Target: Hpt domain-containing protein from Enterobacteriaceae

Target sequence: KRDTNTGCRQGRSLGGDAFEAHLLKQCADDPELVEELLGLFAEGLDAATSALTHAIDANDRETLRRTAHKLRGEAVTLGFQRLAGVLQQLESQATSPDRTVPDDLRDALAEATTGCHRWLHRRSQEVPRAP

Starting minibinder, 66 residues: GIDVPAVVAAIAAQPSDSPLNTIGAVLNTARALGALGQERLRREVIREIRKLIPEHRRRVARARRQ

Modelled complex:
């Protein structure tokens, strides 16, 4: 019996198929525009993730605030809701008197960015078929 | 009528921390137009985004070859 990943999609997000359909509609059903936007996000994701991790480790609150704000805007634009929520929490932490990011939030960032990478990779391996 | 290219250019001229965030601002305008029933204007706004991306990509590619 084949094992599927249906349990891994649990959460507050719309799910993979509904998510992509929503993005396509936002782009006036222009799949090339969808590809360009996803490409822009993917090109910057590793660098942004590294900058966030470094800022957390160094307790660099200003860099953390600015980088989280920037990536959150990108995540919201594309509809990566889990990532956007984590980044909002990181931005809030960076502006409070609390000096350290909780381990749970650090783990949530890693999970959300890994999810984005996995989704982008899986999608890039699909080949559209015309009827 | 509304001068869509001028509106999009004005949004794109704002200082921004990323090209994708600039595009996001234009898409928010398109979404608002759609919510108001202005589907033709929404599509015009999105068409302007599409015109800008290939030109920016070409400029970046030329710069890298130097």
């Amino acid at each position: 019996k084949r094992d599927t990943n249906t349990g891994c999609r649990q959460g507050r997000s719309l799910g993979g198929d509904a998510f992509e359909a929503h993005l396509l509609k936002q782009c006036a059903d222009d799949p090339e525009l969808v590809e360009e936007l996803l490409g822009l996000f993917a090109e910057g994701l590793d660098a942004a993730t590294s900058a966030l991790t470094h800022a957390i480790d160094a307790n660099d609150r200003e860099t953390l605030r600015r980088t989280a704000h920037k990536l959150r805007g990108e995540a919201v634009t594309l509809g990566f809701q889990r990532l956007a929520g984590v980044l909002q929490q990181l931005e809030s932490q960076a502006t409070s008197p609390d000096r350290t990011v909780p381990d749970d939030l650090r783990d949530a960032l890693a999970e959300a960015t890994t999810g984005c990478h996995r989704w982008l990779h899986r999608r890039s391996q699909e080949v559209p078929r015309a009827p | 009528g509304i001068d869509v290219p001028a509106v999009v250019a004005a949004i794109a001229a704002q200082p921004s921390d990323s090209p994708l965030n600039t595009i996001g601002a234009v898409l928010n305008t398109a979404r608002a137009l759609g919510a108001l029933g202005q589907e033709r204007l929404r599509r015009e706004v999105i068409r302007e985004i599409r015109k800008l991306i290939p030109e920016h990509r070409r400029r970046v590619a030329r710069a890298r070859r130097q």

All structures and effects described here come from computation, and none has been measured in an experiment.

## Variant 1: D17Y

The D17Y swap is expected to hurt badly. Asp17, in a binder loop, makes a backbone hydrogen bond to target Lys70. Tyrosine rests against that lysine but loses the bond. It also removes a negative charge next to a positive one, which may add to the cost. The starting design stays.

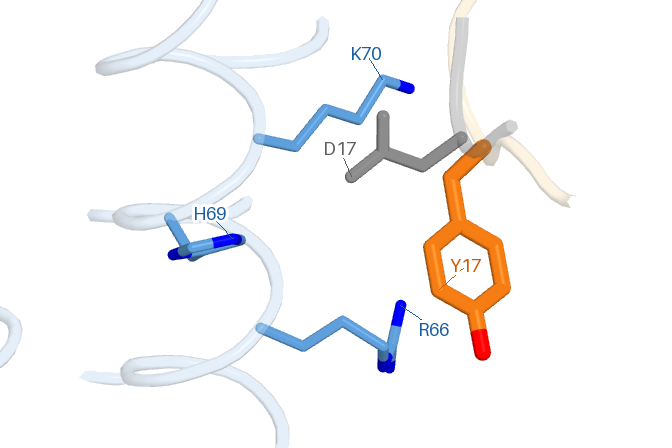
D17Y, with the old side chain in gray, the new one in orange, and target Arg66, His69 and Lys70 in blue. In every panel, a dashed line is a polar contact in that particular model; the discussion ignores those that don't recur across predictions.

## Variant 2: R42Q, R43G, I46V

With R42Q, R43G and I46V, all in binder helix 3, the modelled interaction gets weaker. Gln42 loses the hydrogen bond that arginine makes to the backbone of target Lys25, and Gly43 gives up a marginal contact with target Ala28 and Asp29. Val46 still meets target Ala28 but no longer Cys27. The shorter side chains seem to lack the reach for this part of the target, though their separate costs are unknown.

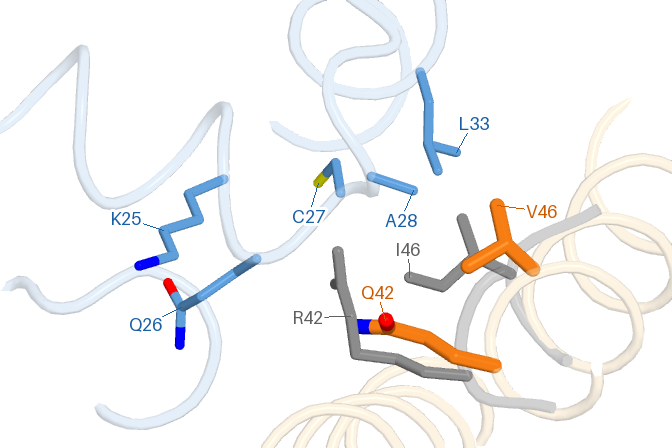
I46V and R42Q beside target Lys25, Gln26, Cys27, Ala28 and Leu33.

## Variant 3: S18E, L20R, I46M

Combining S18E, L20R and I46M leaves the modelled interaction about as strong as before. Binder Leu20, in helix 2, lies against target Leu37, Phe41, Glu74 and Leu78, whereas arginine only grazes Ala47 and Glu74. Glu18 loses the serine's contact with target Lys70 and its hydrogen bond to Glu74. Met46 keeps target Cys27 and trades Ala28 for Leu33.

The binder also shifts. Its Asn21 loses hydrogen bonds to the target backbone, while its Leu27 settles against target Glu74 and Thr77. The new contacts may offset the losses, but the swaps are not kept.

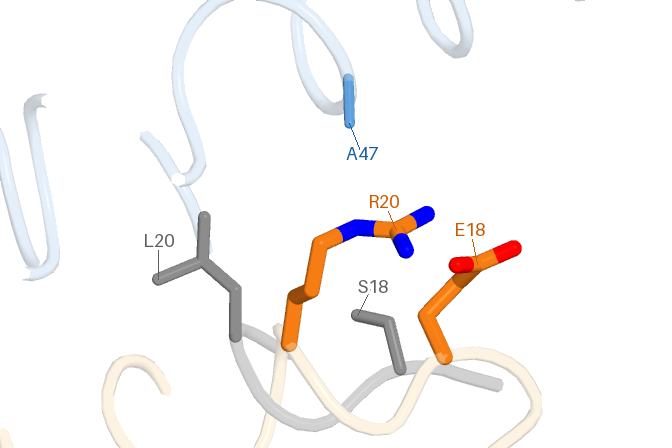
L20R and S18E with target Ala47, the old binder superimposed on the new pose.

## Variant 4: I46L

On its own, I46L makes the modelled interaction much weaker. Binder Ile46 touches target Cys27 and Ala28, while leucine keeps only Ala28. The two side chains are equal in size but branch at different points, so shape is the likely issue. Valine also loses Cys27 in a weaker variant, and methionine retains it in a neutral one, suggesting that this contact matters in the starting design.

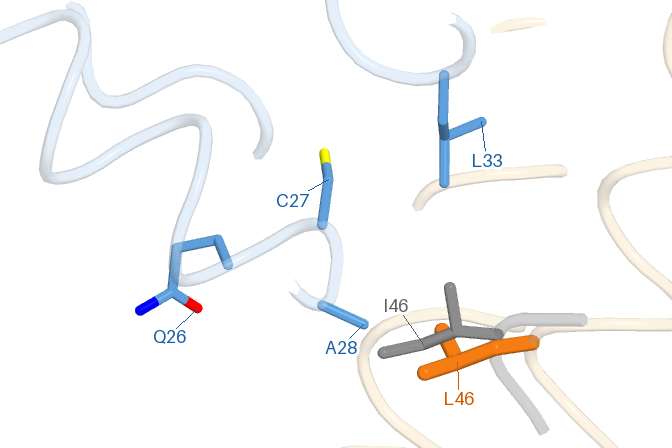
I46L near target Gln26, Cys27, Ala28 and Leu33.

## Variant 5: L20M, I53A

The pair L20M and I53A is expected to hurt severely. In the starting design, Leu20 fills the largely hydrophobic patch around target Leu37 and Phe41, and Ile53 in helix 3 leans on target Glu36. The variant cannot be placed reliably on the target, so its contacts are unknown. Either a more flexible side chain at 20 or a much smaller one at 53 could loosen the fit.

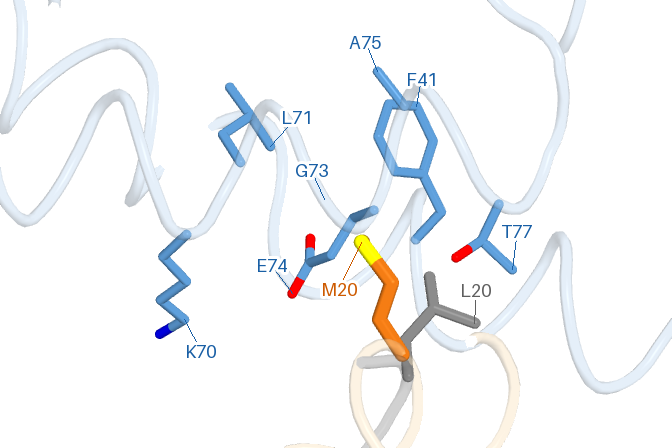
L20M overlaid on the earlier design's pose, near target Phe41, Lys70, Glu74 and Thr77.

## Variant 6: D17Y, S18H, R57N

D17Y, S18H and R57N together weaken the modelled interaction sharply, and no trustworthy arrangement of the complex emerges. The original binder residues all make polar contacts: Asp17 with target Lys70, Ser18 with target Glu74, and Arg57 through salt bridges to target Glu36 and Glu43. D17Y is already costly alone, so this variant says little about the other two swaps.

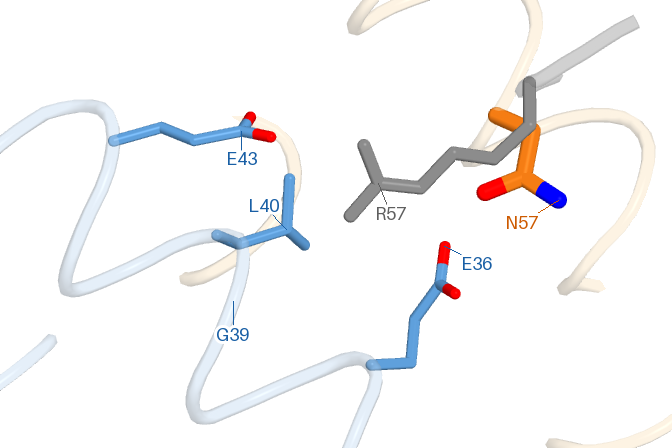
R57N beside target Glu36, Gly39, Leu40 and Glu43.

## Variant 7: G24K, R57F

G24K with R57F is expected to hurt a great deal. Binder Gly24, in helix 2, just brushes target Thr77 and may leave little room for a lysine. Phenylalanine at 57 cannot form the arginine's salt bridges to target Glu36 and Glu43. Both explanations rest on the old contacts, since the variant's placement is uncertain.

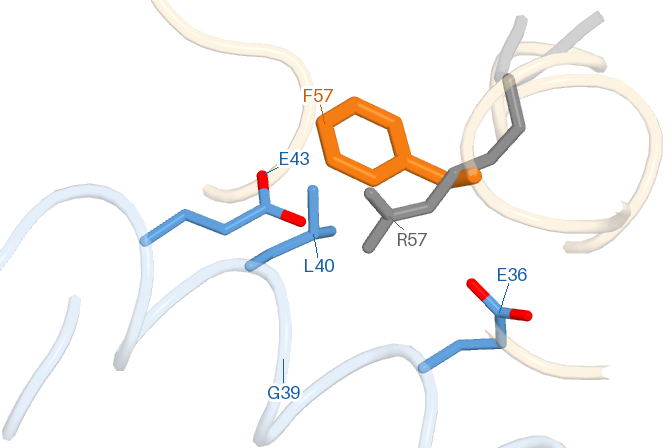
R57F overlaid on the earlier design's pose, with target Glu36, Gly39, Leu40 and Glu43.

## Variant 8: P19V

With P19V, the modelled interaction gets stronger. Pro19, at the start of binder helix 2, has no lasting contact with the target, while valine sits against target Leu40. This probably extends the hydrophobic contact that binder Leu20 and Ile23 already make around target Leu37. The variant becomes the best design so far.

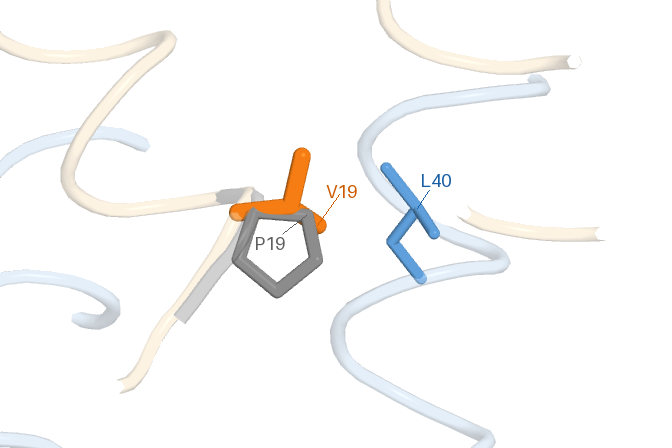
P19V next to target Leu40.

## Variant 9: I23Y

Adding I23Y is expected to hurt considerably. Ile23, in binder helix 2, rests on target Leu37, and tyrosine finds no stable partner. A new contact between binder Arg50 and target Asp30 does not make up the difference. The larger ring with its polar hydroxyl appears poorly suited to a spot where a compact aliphatic side chain fits.

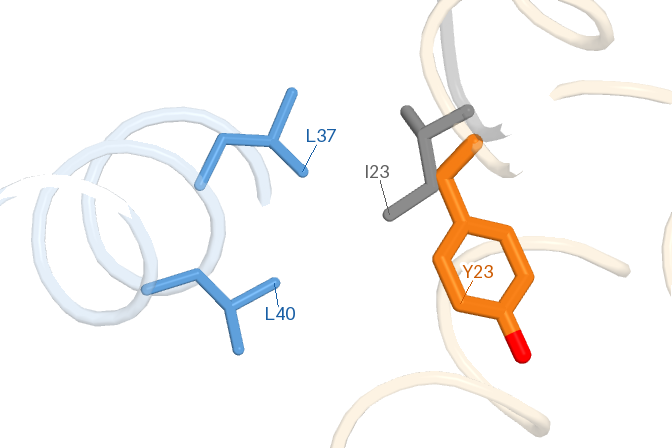
I23Y near target Leu37 and Leu40.

## Variant 10: P5K, Q38N

The swaps P5K and Q38N are expected to help. Neither binder position, 5 in helix 1 or 38 in a loop, holds a contact with the target before or after. Elsewhere, binder Arg31 gains hydrogen bonds to the backbone of target Lys25 and Gln26, and binder Leu36 meets target Ala28, while binder Arg57 loses its salt bridge to target Glu36.

The benefit is presumably indirect, perhaps through how the binder's helices and loop settle, and cannot be assigned to either swap. Both join P19V in the best design so far.

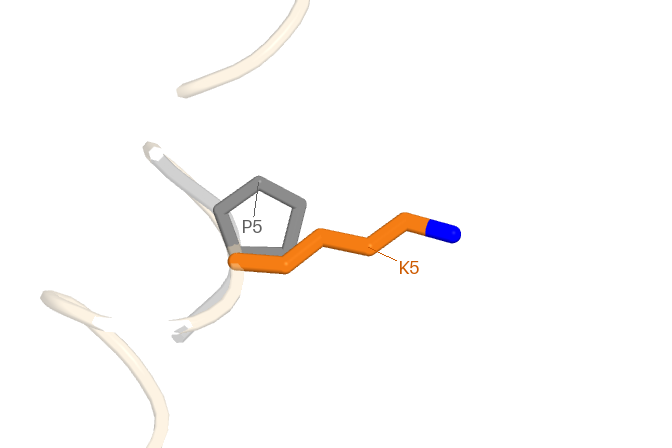
P5K, with no target residue close enough to be drawn.

## Variant 11: V7I, R43Q

V7I and R43Q make essentially no difference to the modelled interaction. Binder positions 7, in helix 1, and 43, in helix 3, form no persistent target contact with either the old or the new side chains, which fits the neutral result. Neither swap is carried forward.

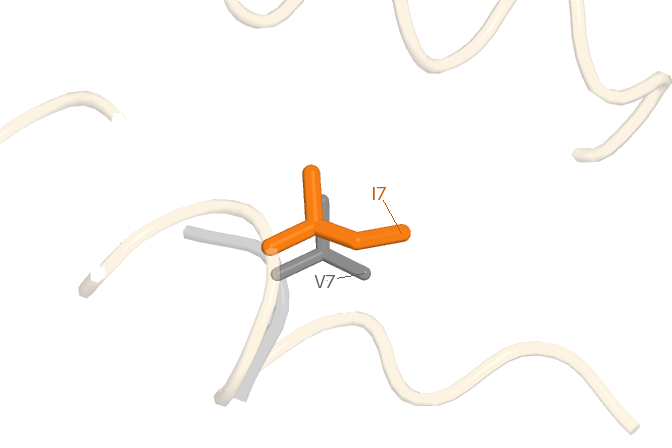
V7I, with no target residue within drawing distance.

## Variant 12: L20F, R42E

The modelled interaction gets far weaker with L20F and R42E, and the binder has no dependable pose. Phenylalanine may be too bulky for the space Leu20 occupies among target Leu37, Phe41, Glu74 and Leu78. In the best design so far, binder Arg42 lies against target Ala28 and hydrogen bonds to its backbone. Glutamate would remove that donor and bring negative charge toward an acidic target loop. Either swap could be responsible.

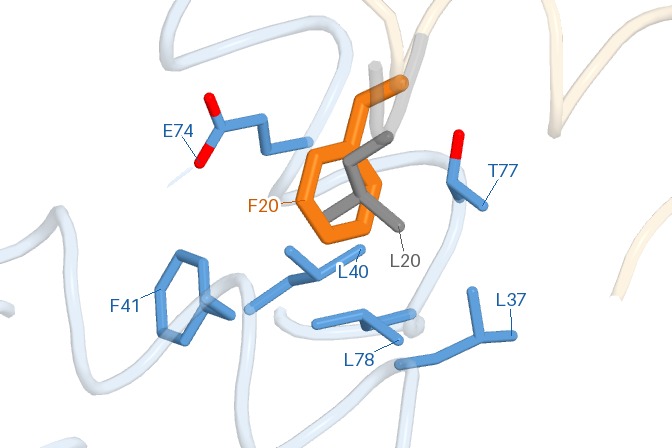
L20F among target Leu37, Leu40, Phe41, Glu74, Thr77 and Leu78.

## Variant 13: A35L, R40T, R43Q

A35L, R40T and R43Q are expected neither to help nor to hurt. Binder position 35 is in a loop, and 40 and 43 are in helix 3. None engages the target steadily in either design, so these two arginines appear dispensable for the interface. The best design so far is unchanged.

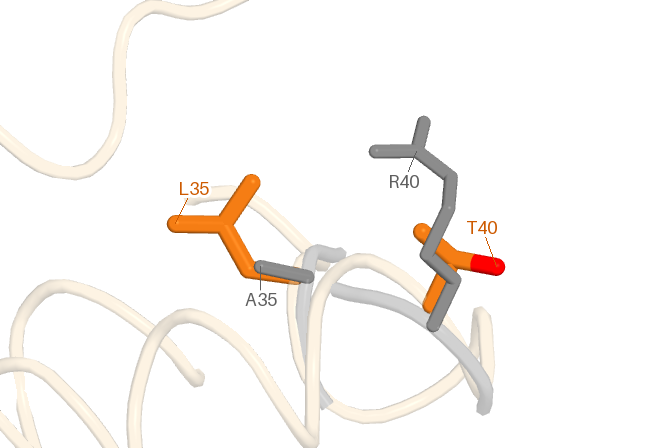
A35L and R40T, with no target residue near enough to show.

## Variant 14: R31F

The single swap R31F is expected to hurt. Arg31, in binder helix 2, hydrogen bonds to the backbone of target Lys25 and Gln26, near the end of a target helix. Phenylalanine has no side-chain donor and keeps no contact there.

Other binder residues rearrange: Leu36 leaves target Ala28, Arg42 moves its hydrogen bond to target Lys25, and Arg57 regains target Glu36. The result suggests that a long polar side chain suits position 31 better than a ring.

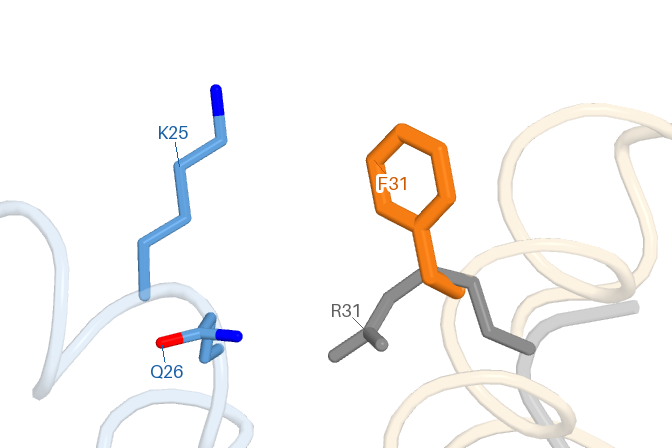
R31F beside target Lys25 and Gln26.

## Variant 15: L27F, R31Y, R50I

Together, L27F, R31Y and R50I make the modelled interaction much weaker. In binder helix 2, Phe27 makes fuller contact than leucine, lying against target Gln26, Leu37 and Thr77. However, Tyr31 loses the hydrogen bonds to the target backbone, and Ile50 forfeits the salt bridges to target Asp30, Glu32 and Glu36. Binder Val19 also leaves target Leu40. The added nonpolar contact seems unable to repay these losses.

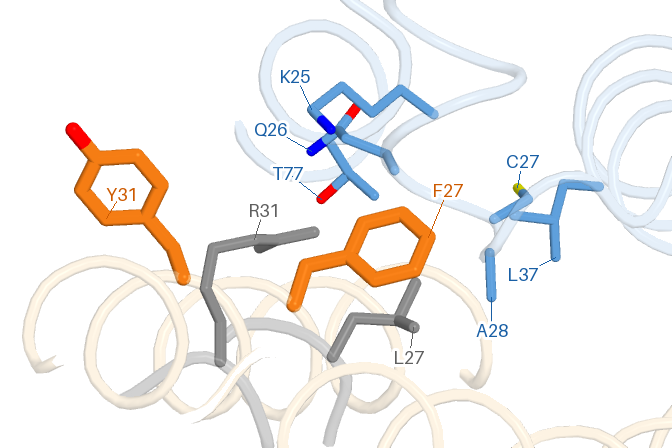
L27F and R31Y near target Lys25, Gln26, Leu37 and Thr77.

## Variant 16: G1S, R40E, R43E

With G1S, R40E and R43E, the modelled interaction holds roughly level. Neither the binder's first residue nor these two helix 3 positions has a stable target contact, before or after. Even reversing both charges is tolerated, which suggests that the placement of the binder's positive charges matters more than their total. The swaps are set aside.

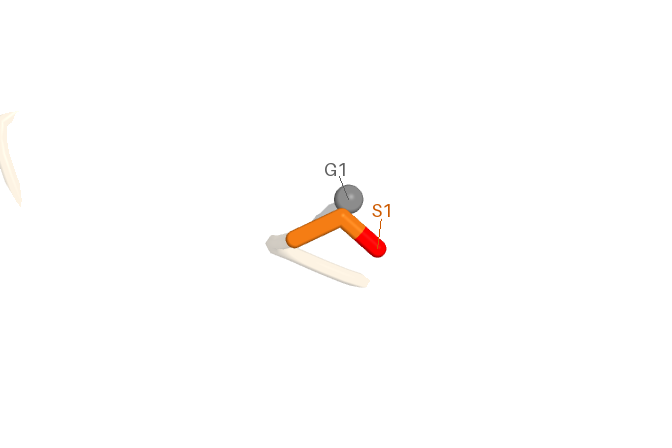
G1S, with no target residue close enough to appear.

## Variant 17: A35L, R40T, P54A

A35L, R40T and P54A strengthen the modelled interaction. None of the three makes a steady target contact. Elsewhere, binder Arg31 loses its hydrogen bond to target Lys25, and binder Arg50 its salt bridge to target Glu36, so the contacts do not explain the gain.

A35L and R40T are neutral alongside R43Q in variant 13, which hints at a role for P54A. Replacing proline could make helix 3 more regular, but that swap is not tested alone. All three enter the best design so far.

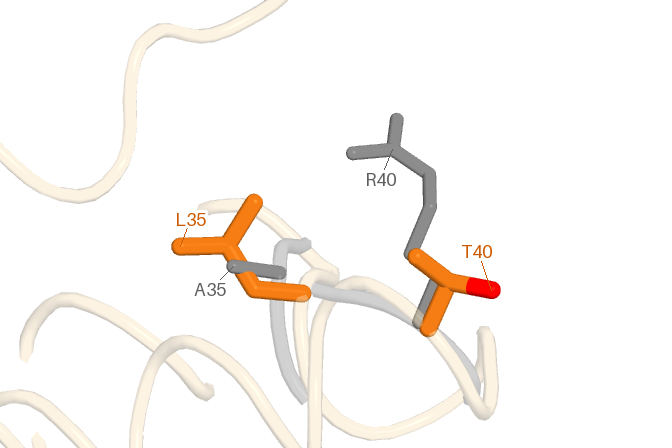
A35L and R40T, with no target residue in drawing range.

## Variant 18: R31K, R42W

R31K combined with R42W is expected to hurt. Binder Lys31 still hydrogen bonds to target Gln26, though no longer to its backbone. Trp42 only skims target Lys25, Gln26 and Ala28, losing the arginine's bond to the Ala28 backbone. Binder Leu36 and Ile49 also lose contacts, while Ile46 moves from target Asp30 to Cys27 and Leu33. Arginine's reach and multiple donors may suit this stretch of target backbone better than either replacement.

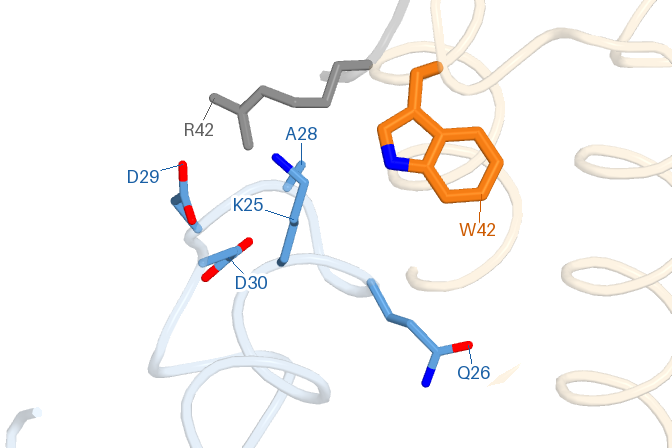
R42W near target Lys25, Gln26, Ala28, Asp29 and Asp30.

## Variant 19: L20Y, R50Y, R57H

With L20Y, R50Y and R57H, the modelled interaction weakens greatly. Binder Tyr20 gains a hydrogen bond to the backbone of target Glu74 but loses Phe41, and nearby binder Asp17, Ser18 and Asn21 each lose a hydrogen bond to target Lys70 or Glu74.

Tyr50 exchanges salt bridges with target Asp30 and Glu32 for contact with Leu33 and a bond to its backbone. His57 loses the salt bridge to target Glu43. The tyrosines' new bonds apparently cannot replace the lost polar network, and the swaps are dropped.

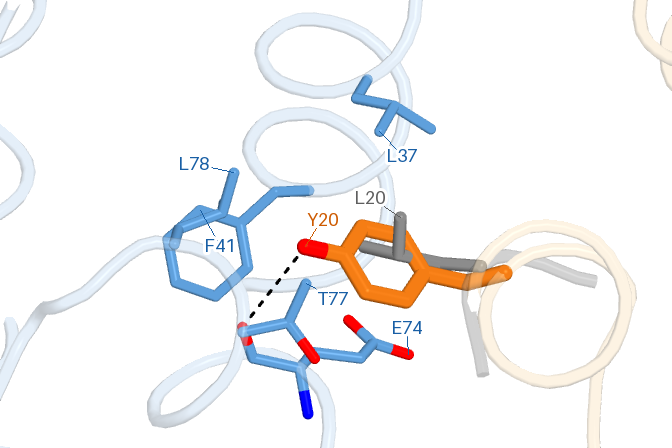
L20Y among target Leu37, Phe41, Glu74, Thr77 and Leu78.

## The best design overall

Variant 17 is the best design, carrying P5K, P19V, A35L, Q38N, R40T and P54A. Its modelled interaction is far stronger than that of the starting design, and its interface is predicted with confidence. Of the new residues, only Val19 makes a steady contact with the target.

Final sequence: GIDVKAVVAAIAAQPSDSVLNTIGAVLNTARALGLLGNETLRREVIREIRKLIAEHRRRVARARRQ

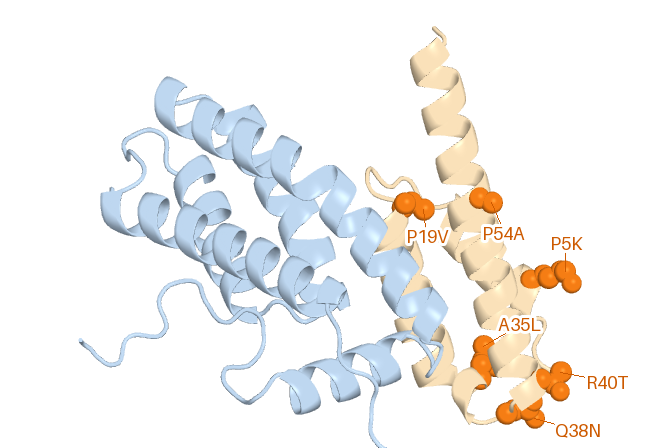
The whole final complex, with the target in pale blue, the binder in pale orange and the side chains that differ from the start as orange spheres.

## What this target wants from a binder

The predictions favor aliphatic side chains on binder helix 2: Val19, Leu20 and Ile23 cover target Leu37, Leu40 and Phe41. Beside them, the small polar binder residues Asp17, Ser18 and Asn21 hydrogen bond to target Lys70 and Glu74. On binder helix 3, Ile46 meets target Ala28 and Asp30, Ile49 meets target Leu33, and Ile53 meets target Glu36 and Leu40.

Around these contacts, the predictions favor arginine in two roles. Binder Arg31 and Arg42 donate hydrogen bonds to the target backbone at Gln26 and Ala28, where binder Leu36 adds a nonpolar contact. Binder Arg50 and Arg57 pair with the acidic target residues Asp30, Glu32 and Glu43.

The clearest things to avoid, each tested alone, are tyrosine at binder positions 17 or 23, phenylalanine at 31 and leucine at 46. Replacing Arg42, Arg50 or Arg57 is also disfavored, though only on evidence from combined swaps. The same caution applies to Leu20, whose one tolerated replacement comes with a shifted pose.

Binder positions 35, 40 and 43 accept quite different side chains. Positions away from the interface are still worth exploring, particularly prolines in helices: every predicted gain here includes the removal of one, although that removal is never isolated as the cause.